User: What surface does this 90-residue minibinder cover on ferrous iron transport protein A from Sphingosinicellaceae?

Target: MRTLNDLRRGERAVIARIAGVGGDEITVRRLHEMGFDDGVEVEMLHRGPVGGDPLALRVGSMVVGLRKALAGMIEIEAAAAFAEAAE

Starting binder: GFSKKELKRLAKLMVKALEKLDEDSKKALLIMIVAQLSPEEKEYYKSALKKEAKKKGVDVSDFEEIFNEDFRFEGEMSYEMIEKILEAAQ

Reply: It covers several strands and the neighboring loops and helices. The binder's second helix lies against target H46, R47, P49 and P54, while its loop at 71–77 runs along target V63 to R67 and reaches target M34. All structures and binding outcomes here are computed predictions, not measurements.

User: Call the best binder so far the template, and build each mutant on it. What does L21W with L29H do to binding?

Reply: Decline, and a large one is predicted. Both leucines rest on target P49 in the template, which is kept. Bulkier or more polar rings may fit poorly there, but the mutant has no reliable pose to inspect.

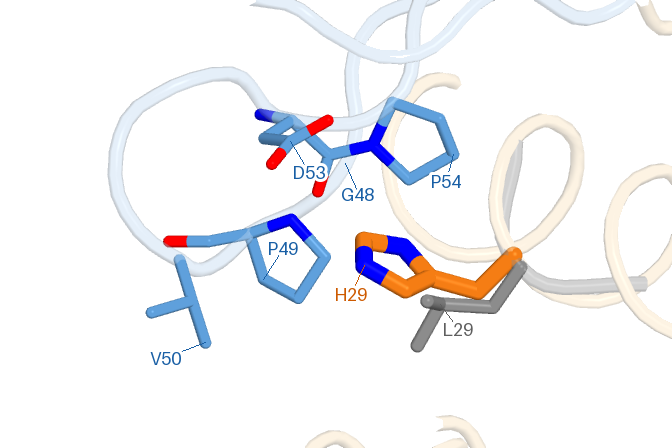
L29H overlaid on the template's pose near target P49, V50 and P54, with the old side chain gray, the new one orange and target residues blue. Each close-up shows one of several predicted models, with close polar atoms joined by dashes; the text counts only contacts that most of the models share.

User: Do L21Q, A28S and F73L make it bind better?

Reply: No, predicted binding is far worse, so the template stays. The original residues touch target P49, H46/R47 and P54/G65/R67, respectively. The mutant cannot be placed with confidence, and no single mutation can be blamed.

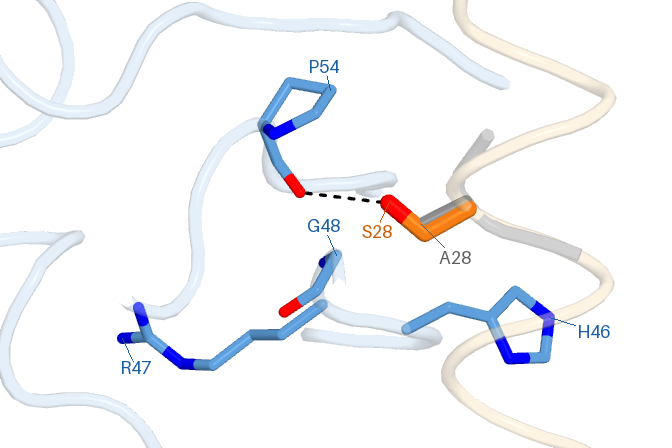
A28S beside target H46, R47, G48 and P54.

User: Tag E69Q with F71P as better, worse or tie.

Reply: Better, as modelled, and this becomes the template. P71 keeps the phenylalanine's contact with target V63, which binder Q69 and I31 now also touch. Proline may stiffen the loop in a shape that suits this nonpolar spot.

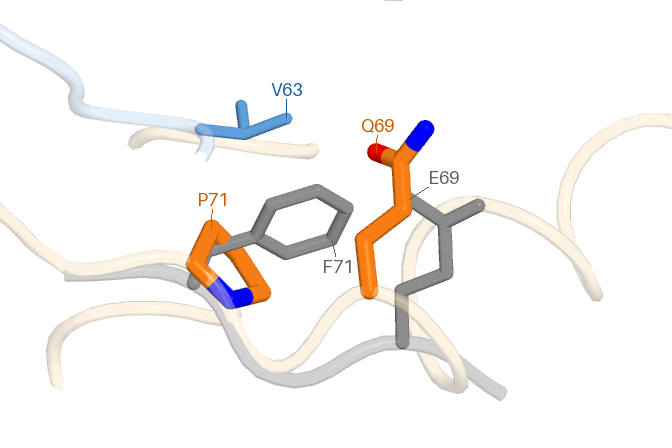
F71P and E69Q around target V63.

User: Does E74P help or hurt?

Reply: It helps predicted binding and is carried forward. The glutamate's salt bridge to target R30 and backbone hydrogen bonds to target G65 and R67 disappear, as does binder E76's bond to that R67. Proline keeps target L31, M34 and L70 and adds V64 and L66, so nonpolar packing apparently outweighs the lost bonds.

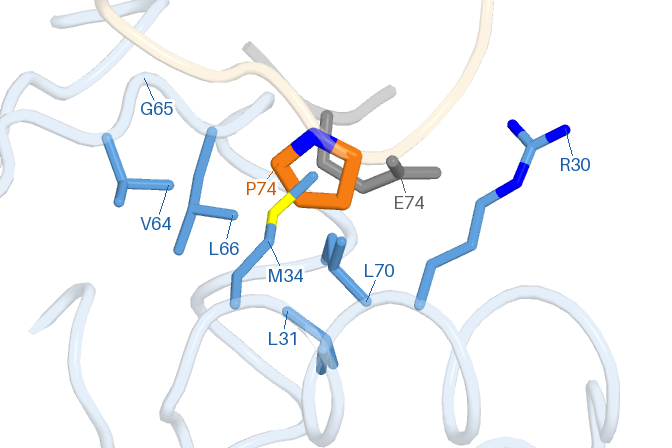
E74P among target R30, L31, M34, V64, L66 and L70.

User: Would F73L, G75I, E76N and A89V together disrupt binding?

Reply: Yes, severely in the prediction, so the template stands. F73 touches target P54, G65, L66 and R67, whereas leucine reaches only G65. That loss plausibly outweighs V89 settling on target P49, although four simultaneous mutations leave the cause uncertain.

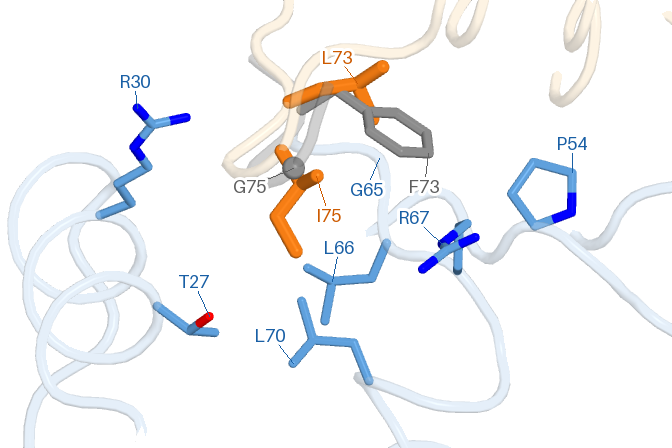
F73L and G75I with target T27, P54, G65, L66, R67 and L70.

User: Does the S25G, Q36H, S47A, S61K mutant bind more tightly or more loosely than the template?

Reply: More tightly, by prediction, and all four are kept. G25 only grazes target P49, where serine rests against it, while binder A88 gains contact with target V50. The other three positions make no lasting target contact. Removing the serine side chain might let the binder settle differently, but the contacts do not establish why it improves.

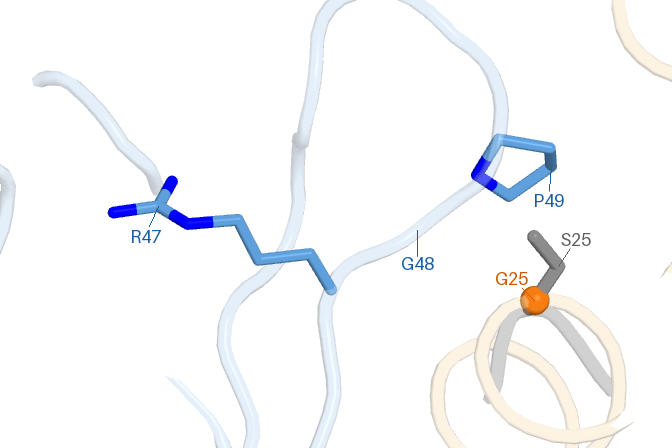
S25G beside target R47, G48 and P49.

User: Describe the effect of E43K.

Reply: None, or nearly none, is predicted, and the template is unchanged. Position 43, in the third helix, has no stable target contact with either charge. Binder P74 loses touch with target L66 at no evident cost.

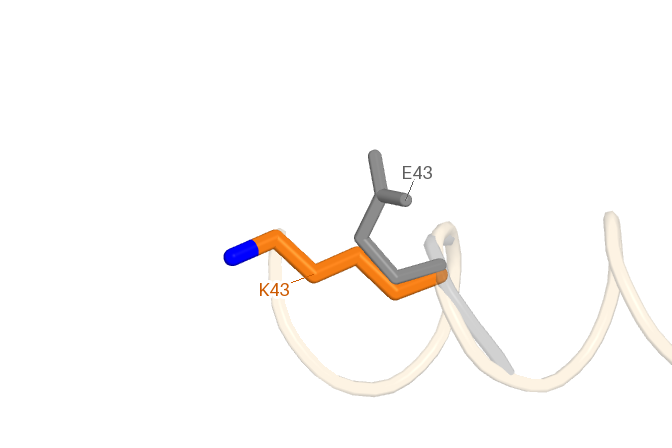
E43K, with no target residue near enough to draw.

User: Does L21H improve binding?

Reply: No, computed binding is far worse, and leucine stays. Histidine loses target P49, the binder shifts, and binder D24 and P71 stop packing against target H46 and V63, respectively. This lone mutation suggests that leucine against the proline ring is a hydrophobic anchor for the whole pose.

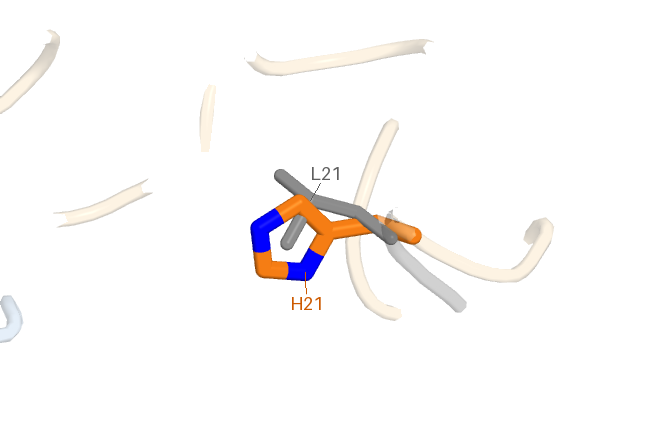
L21H with the template overlaid on the new pose and no target residue near enough to draw.

User: Is Q69E better, worse or a tie?

Reply: A predicted tie, so Q69 remains. Glutamine rests on target V63, while glutamate only brushes target V63 and R58. Since this reversal costs little, F71P probably accounts for the earlier gain from that pair.

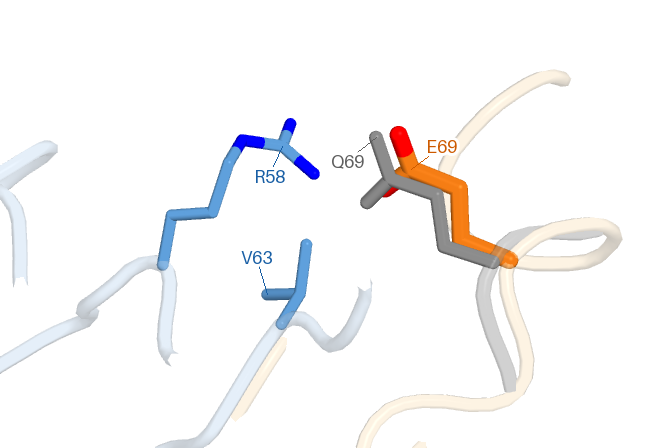
Q69E near target R58 and V63.

User: Does M77Y help or hurt?

Reply: It hurts predicted binding and is dropped. Both loop side chains lie against target R67, so the contacts do not explain the difference. Flexible methionine may adapt to the arginine better than a rigid ring.

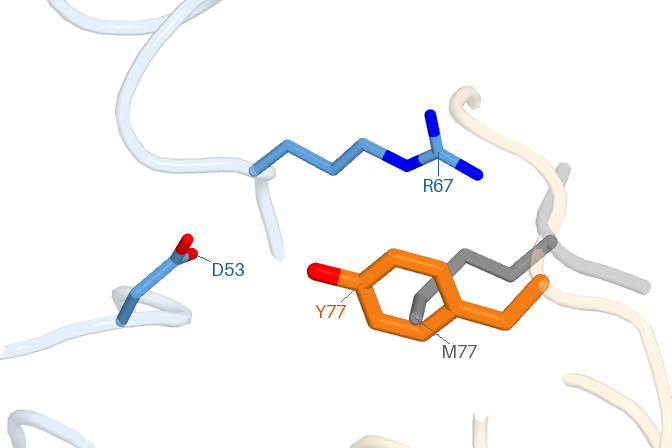
M77Y near target D53 and R67.

User: Would D24N, K26A and D70N disrupt binding?

Reply: No, they enhance modelled binding and join the template. In the second helix, N24 replaces a salt bridge to target R9 with a hydrogen bond, keeps the bond to target H46 and adds one to the target R47 backbone. An amide can both donate and accept, which may suit this site. Positions 26 and 70 lack persistent target contacts, but could still contribute.

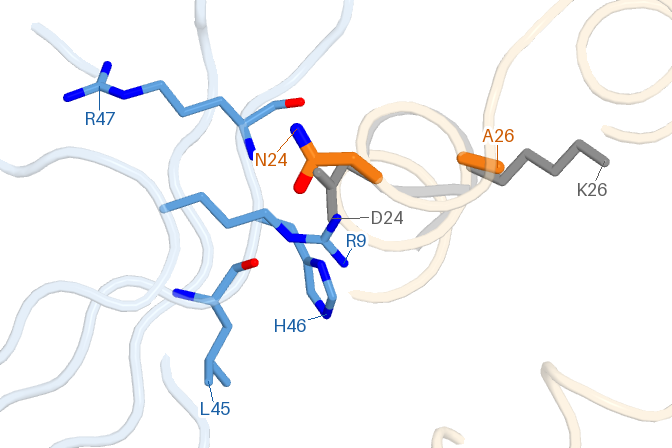
D24N and K26A with target R9, L45, H46 and R47.

User: Is binding tighter or looser with A28S, L29V, M32L and R72E?

Reply: Much looser, as predicted, and none is kept. S28 adds hydrogen bonds to the target backbone at G48 and P54, and the other three retain their partners. However, binder F73 loses target P54 and binder P74 loses target V64, so the loop may be less well seated.

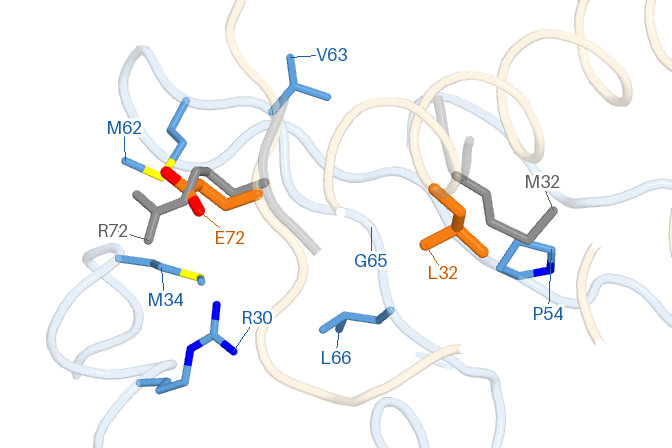
R72E and M32L with target M34, P54, M62, V63 and G65.

User: What is the consequence of E23Q?

Reply: None to speak of in the prediction, so the template holds. Neither side chain engages the target steadily from the second helix. Binder N24's bond to target R47 and binder P74's contact with target L66 lapse, suggesting that neither is essential.

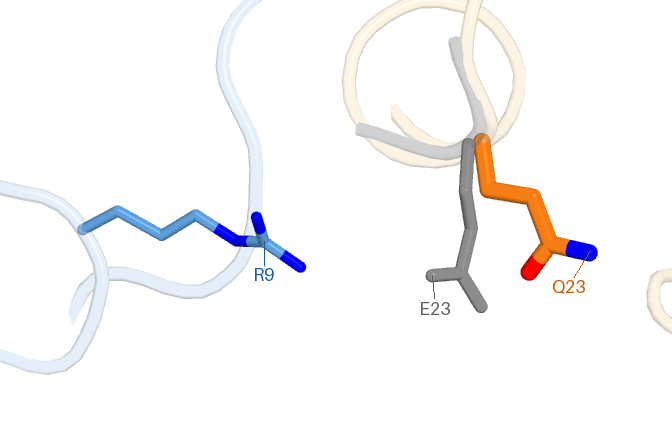
E23Q near target R9.

User: Do A28S, L29G, P74A and I85A strengthen binding?

Reply: No, it is expected to be far weaker, and the template stays. G29 loses target P49, and A74 loses target L31, V64 and L66. New hydrogen bonds from S28 and A74 to the target backbone seem unable to replace that packing, though the four effects are not separated.

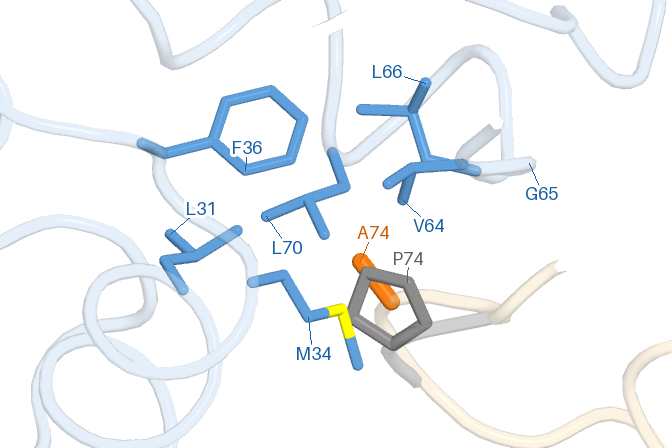
P74A among target L31, M34, V64, G65 and L66.

User: Tag L29Y with I31V: better, worse or tie?

Reply: Worse, by a wide predicted margin, so both are discarded. Y29 keeps target P49 and bonds to target H46, while binder N24 loses its bonds to target H46 and R9. The shorter V31 keeps target V63 but loses A56. Tyrosine may displace N24, although either mutation could be responsible.

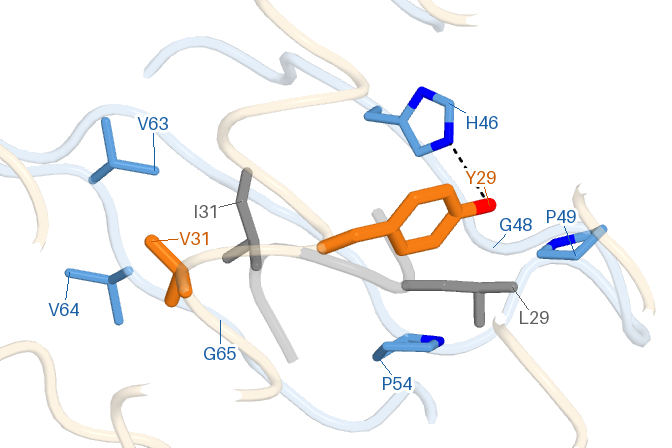
I31V and L29Y with target H46, P49, P54 and V63.

User: Does I31E with F73L help or hurt?

Reply: It hurts greatly in the prediction, leaving the template in place. No dependable pose emerges. Glutamate would put a charge where I31 meets nonpolar target A56 and V63, and leucine removes the ring spanning target P54 and G65 to R67. Either could be costly.

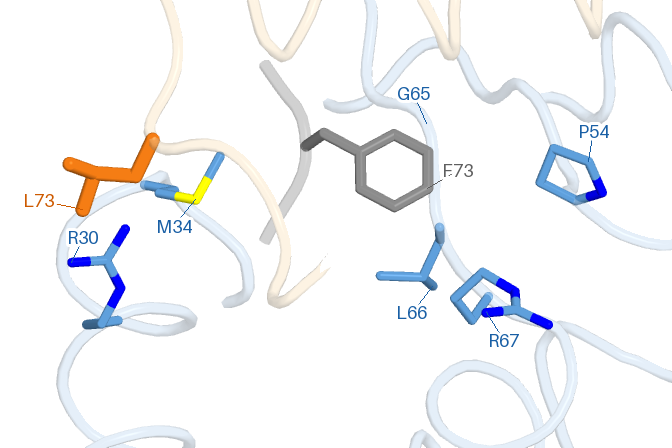
F73L overlaid on the template's pose near target P54, G65, L66 and R67.

User: Would L21Q with P74K disrupt binding?

Reply: Yes, modelled binding falls sharply, and neither is adopted. The binder moves, Q21 loses target P49, and K74 touches only target L70 in place of L31, M34, V64 and L66. Polar side chains appear ill suited to these nonpolar sites.

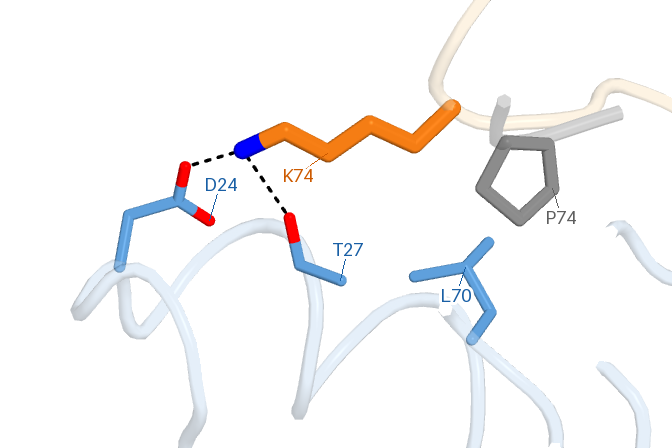
P74K near target D24, T27 and L70, with the template overlaid on the new pose.

User: Which design is best overall?

Reply: The template carrying D24N, S25G, K26A, Q36H, S47A, S61K, E69Q, D70N, F71P and E74P. It is predicted to bind far better than the start, with a confidently modelled interface.

Final binder: GFSKKELKRLAKLMVKALEKLDENGAKALLIMIVAHLSPEEKEYYKAALKKEAKKKGVDVKDFEEIFNQNPRFPGEMSYEMIEKILEAAQ

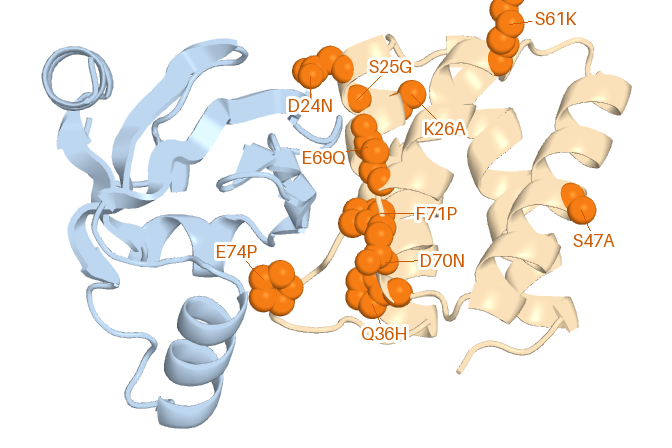
The final complex, with the target pale blue, the binder pale orange and side chains that differ from the start as orange spheres.

User: What does this target want from a binder?

Reply: The predictions favor nonpolar packing in two regions. In and just before the second helix, binder L21 and L29 cover target P49, binder I31 meets target A56 and V63, and binder M32 meets target P54. Alongside them, a small residue at 28 and a neutral amide at 24 appear to suit target H46 and R47.

In the binder loop, they favor proline at 71 against target V63, backbone pairing from 72 to target V63 and G65, phenylalanine at 73, proline at 74 in the hydrophobic patch around target M34, and methionine over tyrosine at 77.

Single mutations support the choices at 21, 74 and 77; the rest are inferred largely from contacts and combined mutations. The predictions argue against polar residues at 21, charge at 31 or 74, and shrinking 29, 73 or 74, even when the mutant gains hydrogen bonds.